# Antibody variants against a VapC9 PIN-like domain-containing protein

Target, a VapC9 PIN-like domain-containing protein from Archaea: MALSAGEPVPDLLIDACGWVAVVDARINIDLEIERTIGPANWILPAQAKEEIERLAKARNDLLLDLLTTRVTVIDSEDGHTDDVLVHLAQRLEAPVLTVDKNLKRRLTAVGCAYLEVVRDRSLRLVD

Starting antibody Fv, with heavy and light chains each numbered sequentially: VH: QITLKESGPTLVKPTQTLTLTCTFSGFIRNKSLVVFSWIRQPPGKALEWLASINLKGNKYYNPSLKSRLTVTKDTSKNQVVLTMTNMDPVDTATYYCARGRYLLPEYWGQGTLVTVSS VL: DIQMTQSPSSLSTSVGDRVTITCRASQDIDIGVAWYQQKPGKAPKLLIYDDDVLHSGVASRFSGSGSGTDFTFTISSLQPEDVATYFCQQYYRLPLTFGQGTKLEIK

Backbone model:
């Protein structure tokens, strides 16, 4: 691979349901993100972080918690997680990892891309 | 609709450096995900990927040709430029510029034939 | 590097017939095969990506399938305007590689 050192990479916004789906499907998230959009900066809205932390405790699932050590957290806005994700996707021109059908429809309506889980083991970029 | 057009010399001599320019038009959404690629097709042969660049400046090269290739962009002019050194008659091909998502060429220019001969 | 071996190299058939073209990858691919149509003197046009997803504006008679090392492109009912050369391509791993192509003609 011939990437130049120090060049900027795209952002990837992470929805809580998308991360849960990745964990449940046992996807190698690093390989699948790189294959679909290349190296990326992982960004987690504070609202989604809270959802993941709550789910990790309720499920006693350490794999869900591992996300929080790998992301940059953005605590930029009040509001419902889906509204925050759509706004950030537009502002950052960044795809969203999600499996929520309503969020996917909203992202498409404003010209934003998303990564979805397919074949129960892989990611696919829809733009 | 977005268009791509390749421009540059159609005849070069062996050992010379080829410089090709891809000029693109139209508005691009999701600019962080868009990649421009240079791909060539020798007469009667399969397509061969040369290099790619995204609008943030990340560059990707075919390792078999990397020492001969440089790809750059000038977003103020809507241009992507390929430089290929030490041209040889086996490099005779149609050279295409293409645009798409990460490493998937979705929209192609018409191509430009470059003949390398003495 | 992943090599894409395409067959047949040429095919002549009738309007309305089902057309099948295959590509074999030298290594397993997990989503990353595309199919292109190229008419003489023209650039390739993307038809199918991600193995089986129809690109925007492409007629529904075109389809793709397959997994692992074996991938298939199908035209369900050949039309006169489908005379072209068809290529597979992988973008699962760099470098990007293409099949040699299949020339499709009408009897």
């Amino acid at each position: 691979m011939a990437l130049s050192a120090g060049e900027p990479v795209p952002d990837l916004l992470i929805d809580a349901c998308g991360w849960v789906a990745v964990v449940d499907a046992r996807i190698n998230i690093d390989l699948e993100i790189e294959r679909t959009i290349g190296p990326a900066n992982w960004i987690l809205p504070a609202q989604a972080k809270e959802e993941i932390e709550r789910l990790a405790k309720a499920r006693n699932d350490l794999l869900l918690d591992l996300l929080t050590t790998r992301v940059t957290v953005i605590d930029s806005e009040d509001g419902h997680t889906d509204d925050v994700l759509v706004h950030l996707a537009q502002r950052l021109e960044a795809p969203v990892l999600t499996v929520d059908k309503n969020l996917k429809r909203r992202l498409t309506a404003v010209g934003c891309a998303y990564l979805e889980v397919v074949r129960d083991r892989s990611l696919r970029l829809v733009d | 609709q977005i268009t791509l057009k390749e421009s540059g010399p159609t005849l070069v001599k062996p050992t010379q450096t080829l410089t090709l320019t891809c000029t693109f038009s139209g508005f691009i959404r999701n600019k962080s995900l868009v990649v421009f690629s240079w791909i060539r097709q020798p007469p009667g042969k399969a397509l061969e990927w040369l290099a790619s660049i995204n609008l943030k400046g990340n560059k990707y090269y075919n390792p078999s040709l990397k020492s001969r290739l440089t790809v750059t962009k000038d977003t103020s002019k809507n241009q992507v430029v390929l430089t290929m050194t030490n041209m040889d008659p086996v490099d005779t091909a149609t050279y295409y510029c293409a645009r798409g998502r990460y490493l998937l060429p979705e929209y192609w220019g018409q191509g430009t034939l470059v003949t390398v001969s003495s | 590097d992943i090599q894409m071996t395409q067959s047949p190299s040429s095919l002549s058939t009738s309007v309305g017939d089902r057309v099948t073209i295959t590509c074999r990858a030298s290594q397993d691919i997990d989503i990353g095969v595309a199919w292109y149509q190229q008419k003489p003197g023209k650039a390739p046009k993307l038809l199918i990506y991600d193995d089986d997803v129809l690109h925007s504006g492409v007629a529904s008679r075109f389809s793709g399938s397959g997994s692992g090392t074996d991938f298939t492109f199908t035209i369900s009912s050949l039309q006169p305007e489908d005379v072209a050369t068809y290529f597979c391509q992988q973008y699962y791993r760099l470098p990007l590689t293409f099949g040699q192509g299949t020339k499709l003609e009408i009897k």

All structures and binding outcomes here are a model's predictions, not measurements.

## The heavy chain's first and second loops

Heavy N30K is predicted to bind far more weakly than the starting design. Heavy Asn30, in CDR-H1, only grazes target Glu93, Gly111 to Ala113 and Asp127. The lysine mutant cannot be placed reliably on the target, so contacts do not explain the loss.

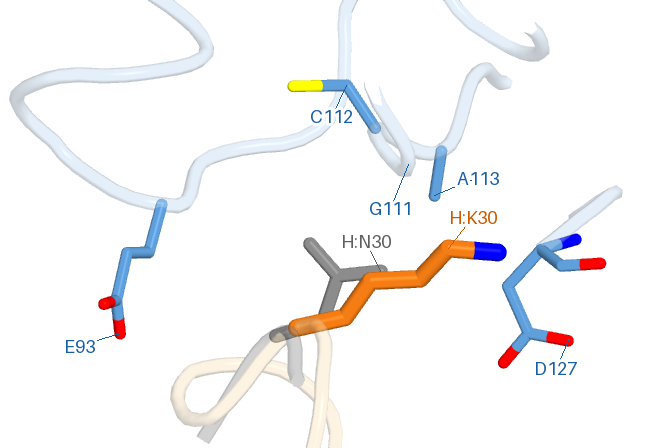
Heavy N30K near target Glu93, Gly111 and Asp127, with the old side chain gray, the new one orange and target residues blue. Here and below, any dashes link polar atoms that lie close in one sampled model; the text follows the consensus of the predictions, so the two can differ.

Mutant heavy N58G shows enhanced predicted binding and becomes the incumbent, the design on which further changes are made. In CDR-H2, Asn58 hydrogen-bonds to the backbone of target Pro8. Glycine gives up that bond, but heavy Lys56 gains a salt bridge to target Asp11. Glycine's backbone freedom may let the loop settle more favorably.

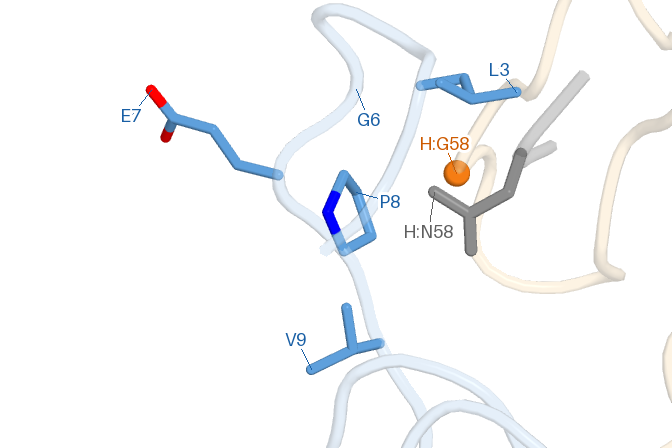
Heavy N58G beside target Glu7, Pro8 and Val9.

With heavy N30R in place, the binder roughly matches the incumbent in prediction, and a tie is not carried forward. Asn30 has no steady partner here, and arginine only brushes target Gly111 and Asp127. Positive charge alone therefore seems an unlikely explanation for the lysine result.

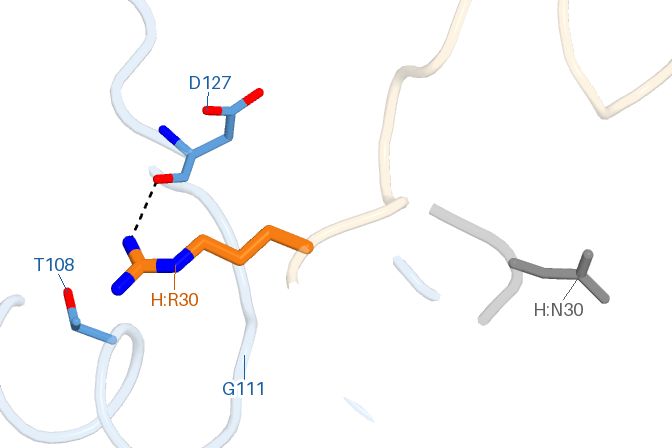
Heavy N30R near target Gly111 and Asp127, with the old binder laid onto the new pose.

Heavy N30Y with heavy K56S greatly weakens predicted affinity and is dropped. In the incumbent, Lys56 lies against target Pro8 and Pro10, bonds to the Val9 backbone and pairs with Asp11. Serine is probably too short to do all this, but the mutant has no dependable structure and neither change is tested alone.

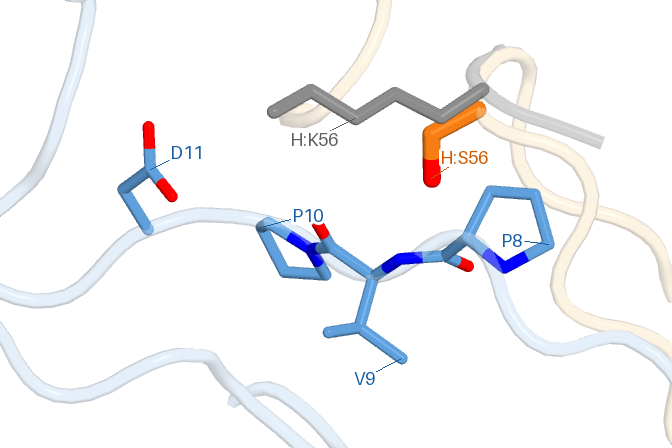
Heavy K56S near target Pro8 to Asp11, with the mutant laid onto the earlier design's pose.

Heavy K31Y with heavy G57Y is computed to bind more weakly than the incumbent. Tyr31 loses lysine's faint contact with target Glu93, while Tyr57 covers target Pro8 to Pro10, where glycine only skims Pro8. Heavy Lys56 leaves target Pro10 and Asp11 for Glu93, and heavy Leu33 loses target Ile37. The ring at 57 may crowd its neighbor, though either change could be responsible.

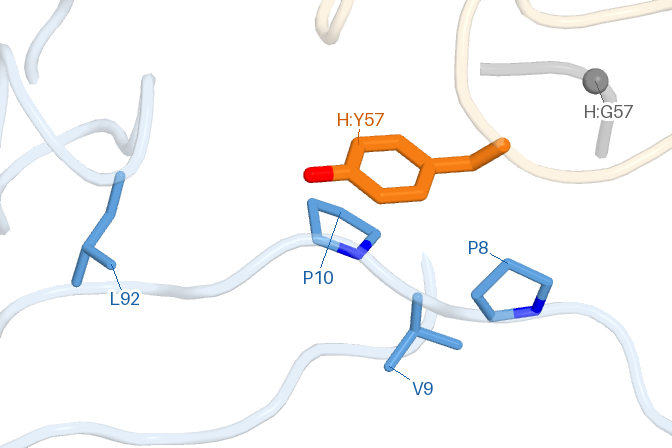
Heavy G57Y beside target Pro8, Val9 and Pro10, with the old binder laid onto the new pose.

## The third loops and their neighbors

Mutant light L96P shows greatly enhanced predicted binding and becomes the incumbent. Neither residue at this CDR-L3 position steadily contacts the target, so the effect is presumably indirect, perhaps through loop shape. Light Ile31 gains packing against target Arg35 and Ser122, while heavy Tyr102 loses target Arg35 and Thr36. Light Asp30 loses its salt bridge to target Arg119 and approaches Glu32. These mixed shifts do not explain so large a gain.

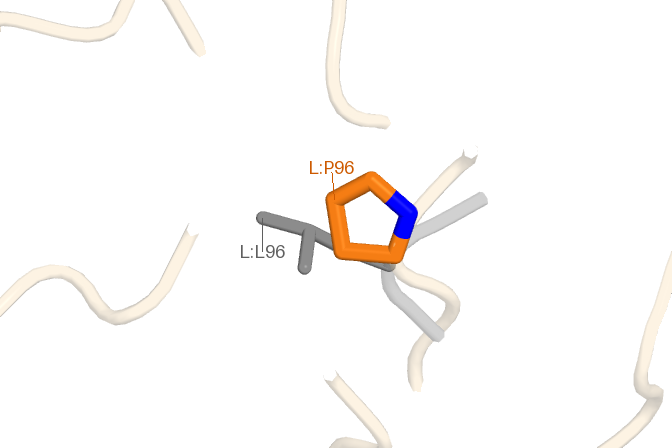
Light L96P, with no target residue close enough to draw.

With heavy N54S and heavy Y102T in place, the binder is predicted to underperform the incumbent by a wide margin. Ser54 loses asparagine's glancing contact with target Pro8 to Pro10. In CDR-H3, Tyr102 spans target Ile37 to Pro39, whereas the smaller threonine meets Thr36 and Ile37. Heavy Lys56 also loses its links to target Val9, Pro10 and Asp11. The cost cannot be assigned to either change alone.

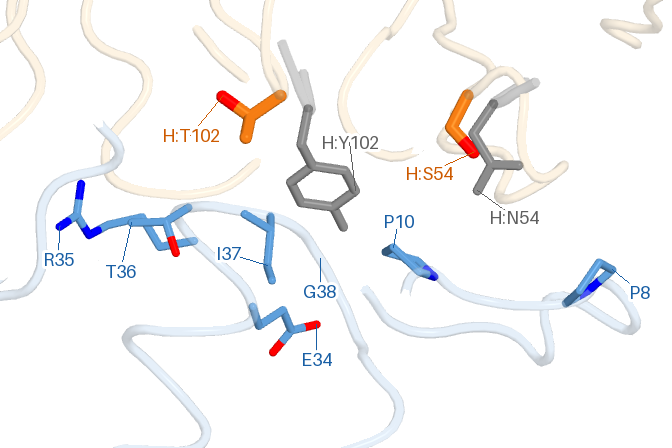
Heavy Y102T and N54S with target Pro8, Pro10 and Glu34 to Gly38.

Light D30G with light P96A leaves predicted affinity about as it is. Glycine removes Asp30's backbone hydrogen bond to target Arg119 and its salt bridge to Arg121, but also its likely repulsion from Glu32, so the effects may cancel. Ala96, like proline, has no steady contact, hinting that losing leucine matters more than gaining proline.

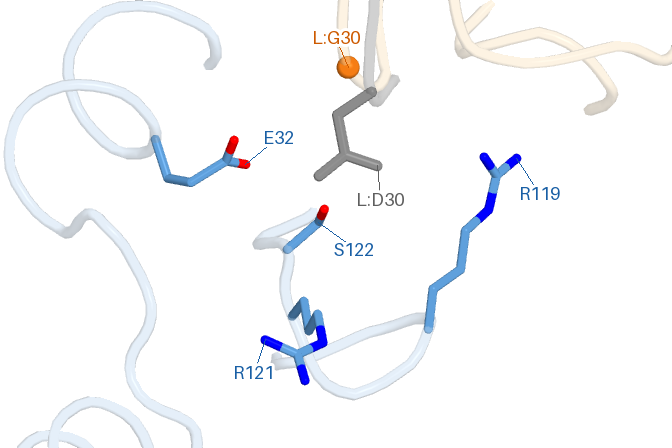
Light D30G near target Glu32, Arg119 and Arg121.

## Around target Glu93 and Pro8

Heavy N30Y with heavy Y61N is about equivalent to the incumbent in modelled binding. Where Asn30 only grazes the surface, Tyr30 rests on target Glu93, Ala94, Cys112 and Ala113 and bonds to the Ala113 backbone. Asn61 loses tyrosine's slight contact with target Ser4. The added contacts bring no net gain, but tolerance of Tyr30 here casts suspicion on K56S in the earlier pair.

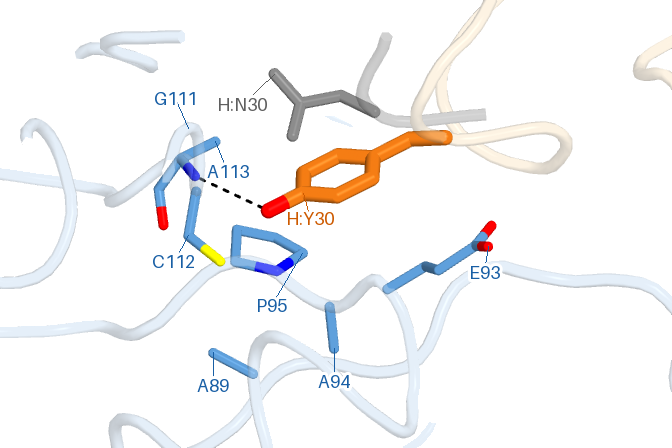
Heavy N30Y beside target Glu93, Ala94, Cys112 and Ala113.

Mutant heavy K56H preserves predicted binding. Lysine's hydrogen bond to target Val9, packing against Pro10 and salt bridge to Asp11 give way to histidine lying against Pro8 and Val9. The salt bridge appears dispensable when the side chain can still cover this target loop.

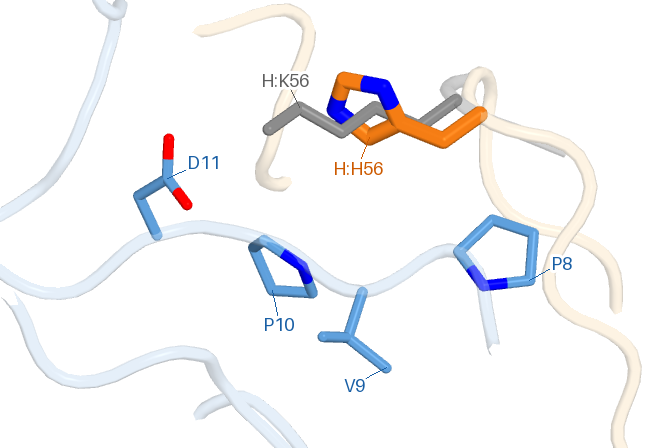
Heavy K56H beside target Pro8 to Asp11.

With heavy K31T and light D30G in place, the binder is expected to match the incumbent. Thr31 hydrogen-bonds to target Glu93, which lysine hardly reaches, while Gly30 again sheds both the favorable and unfavorable contacts of aspartate. The new bond brings no evident advantage in this combination.

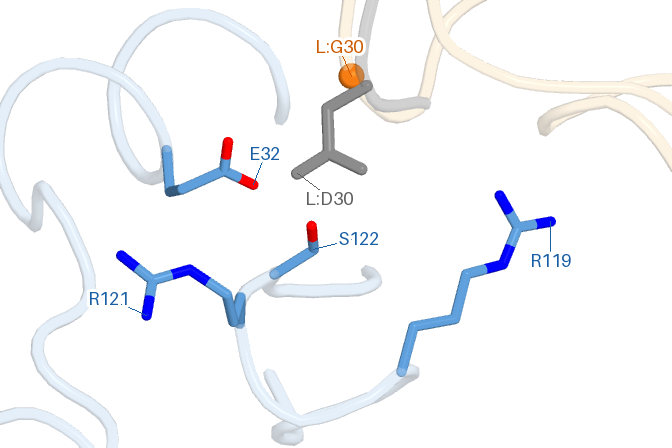
Light D30G with target Glu32, Arg119, Arg121 and Ser122.

## The target's arginines and the surrounding surface

Light D52Y leaves computed affinity essentially unchanged. In CDR-L2, Asp52 forms a salt bridge with target Arg119, whereas tyrosine merely brushes Arg124. Light Asp51 also pairs with target Arg119, which may make one acid expendable.

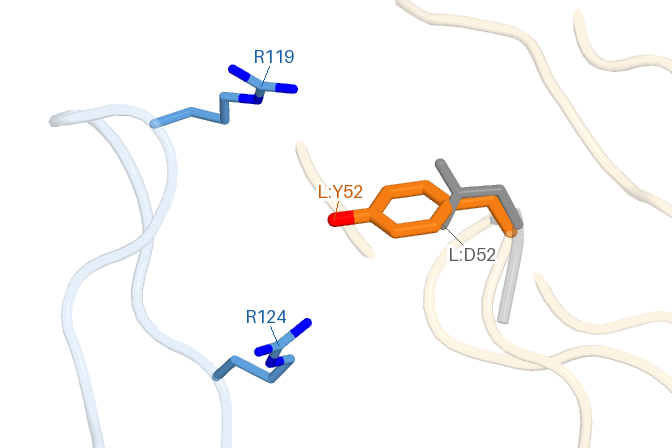
Light D52Y near target Arg119 and Arg124.

Heavy R29T is predicted to be about equivalent to the incumbent. Neither side chain holds a steady target contact in this comparison, which may explain the tolerance. Elsewhere, light Asp30 switches its salt bridge from target Arg121 to Arg119, and light Asp52 loses its own to Arg119.

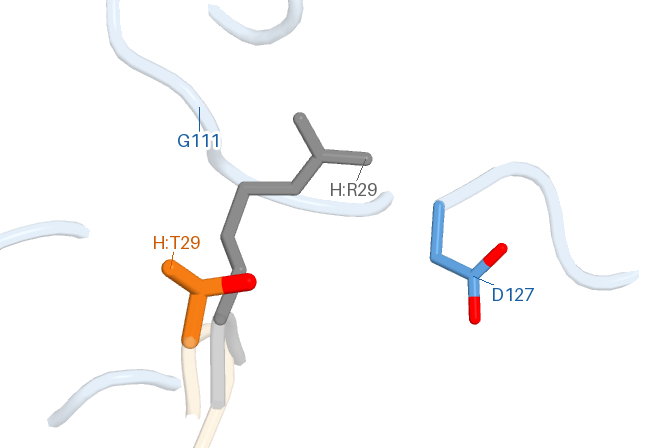
Heavy R29T near target Gly111 and Asp127.

Mutant light I31Y preserves modelled binding. This CDR-L1 position keeps its backbone hydrogen bond to target Arg35, a bond that needs no particular side chain. Its packing moves from target Arg35, Arg119 and Ser122 to Val118 and Arg119, apparently an even trade.

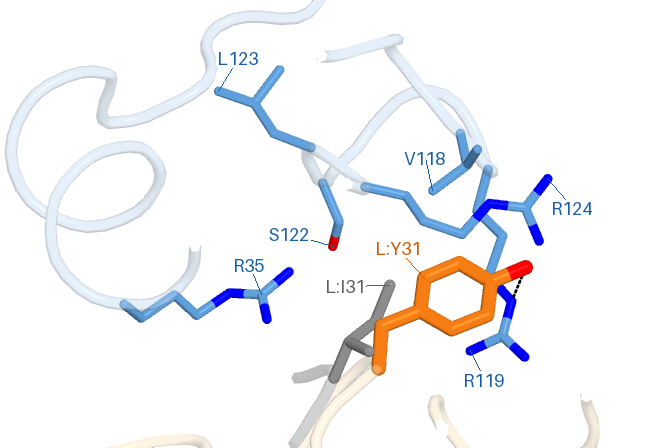
Light I31Y among target Arg35, Val118, Arg119 and Ser122.

With heavy Y102P in place, the binder matches the incumbent in prediction. Proline sits against target Thr36 and Ile37 at the end of a helix, replacing tyrosine's reach from Ile37 to Pro39. Threonine makes the same contacts in the earlier pair with heavy N54S, so losing the aromatic ring seems insufficient to explain that large drop.

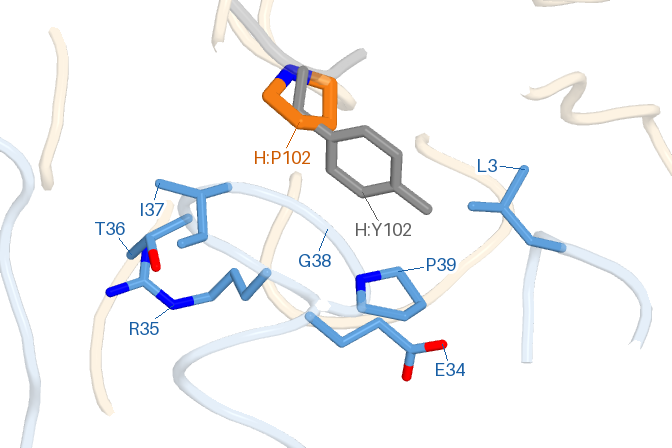
Heavy Y102P beside target Glu34 to Pro39.

Light D52F leaves expected affinity much as it is. Phenylalanine replaces the salt bridge to target Arg119 with only a glancing contact. As with tyrosine, the ring finds little to rest on, and the missing charge has no evident cost.

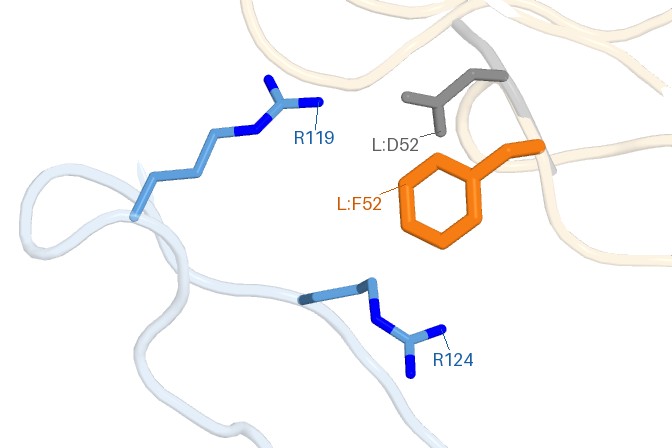
Light D52F near target Arg119 and Arg124.

Light D30H with light D51A is predicted to bind more strongly than the incumbent and replaces it. His30 gives up aspartate's links to target Arg119 and Arg121, avoids the like charge of Glu32, and lies against Asp120, bonding to its backbone. Ala51 loses a salt bridge to target Arg119, while light Asp52 adds one to target Arg124. Heavy Tyr60 gains target Pro39, although light Ile31 loses target Arg35 and light Asp28 nears the similarly charged target Asp120. Trading repulsion for new contacts at light 30 may help, but neither change is isolated.

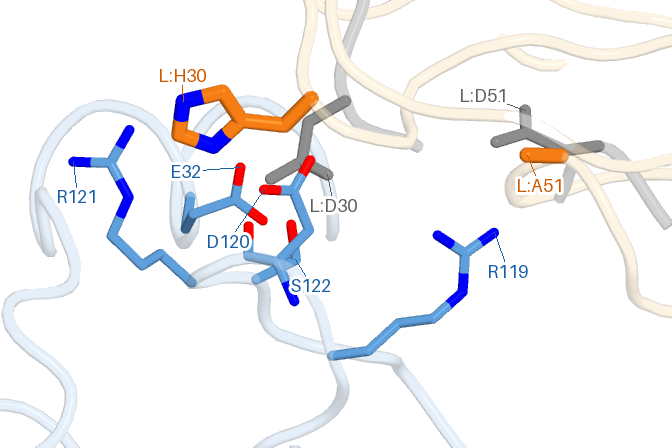
Light D30H and D51A with target Glu32 and Arg119 to Ser122.

## The whole interface

The best design carries heavy N58G and light D30H, D51A and L96P. It is predicted to bind far better than the start, with a confidently modelled interface.

Its sequence: VH: QITLKESGPTLVKPTQTLTLTCTFSGFIRNKSLVVFSWIRQPPGKALEWLASINLKGGKYYNPSLKSRLTVTKDTSKNQVVLTMTNMDPVDTATYYCARGRYLLPEYWGQGTLVTVSS VL: DIQMTQSPSSLSTSVGDRVTITCRASQDIHIGVAWYQQKPGKAPKLLIYDADVLHSGVASRFSGSGSGTDFTFTISSLQPEDVATYFCQQYYRLPPTFGQGTKLEIK

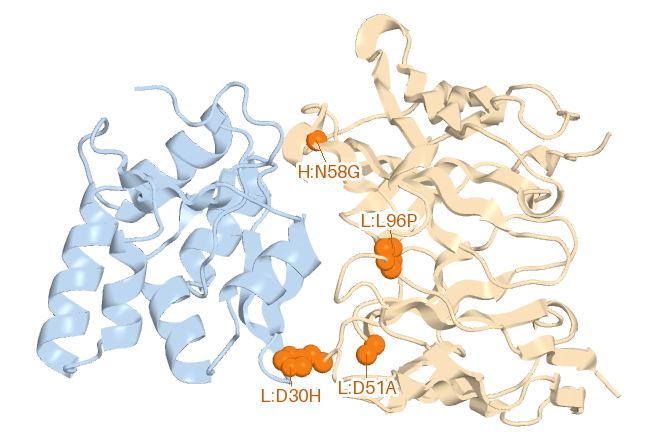
The whole final complex, with the target pale blue, the binder pale orange and side chains that differ from the start as orange spheres.

On the heavy chain, the predictions favor nonpolar packing supported by hydrogen bonds to the target's backbone. Heavy Leu33 rests on target Ile37, Pro95 and Leu125, heavy Ser32 bonds to target Glu93, and heavy Arg101 bonds to target Leu125 and pairs with Asp127, though none of these is varied. Along target Pro8 and Val9, the favored arrangement is heavy Asn54, lysine or histidine at 56, and glycine at 58. Heavy 102 can cover target Ile37 with tyrosine or proline.

On the light chain, they favor selectively placed acids. Light Asp50 pairs with target Arg35 and Arg124, and light Asp52 with target Arg119 and Arg124, although Asp52 is replaceable while light Asp51 is present. Light Tyr92 adds packing against target Leu31 and Arg35. Light His30 and Ala51 together are preferred to two aspartates, and proline is preferred to leucine at light 96 despite having no steady target contact.

The predictions argue against heavy N30K and the heavy pairs N30Y with K56S, K31Y with G57Y, and N54S with Y102T. All three pairs alter CDR-H2 where it faces target Pro8 to Asp11, which suggests particular care there.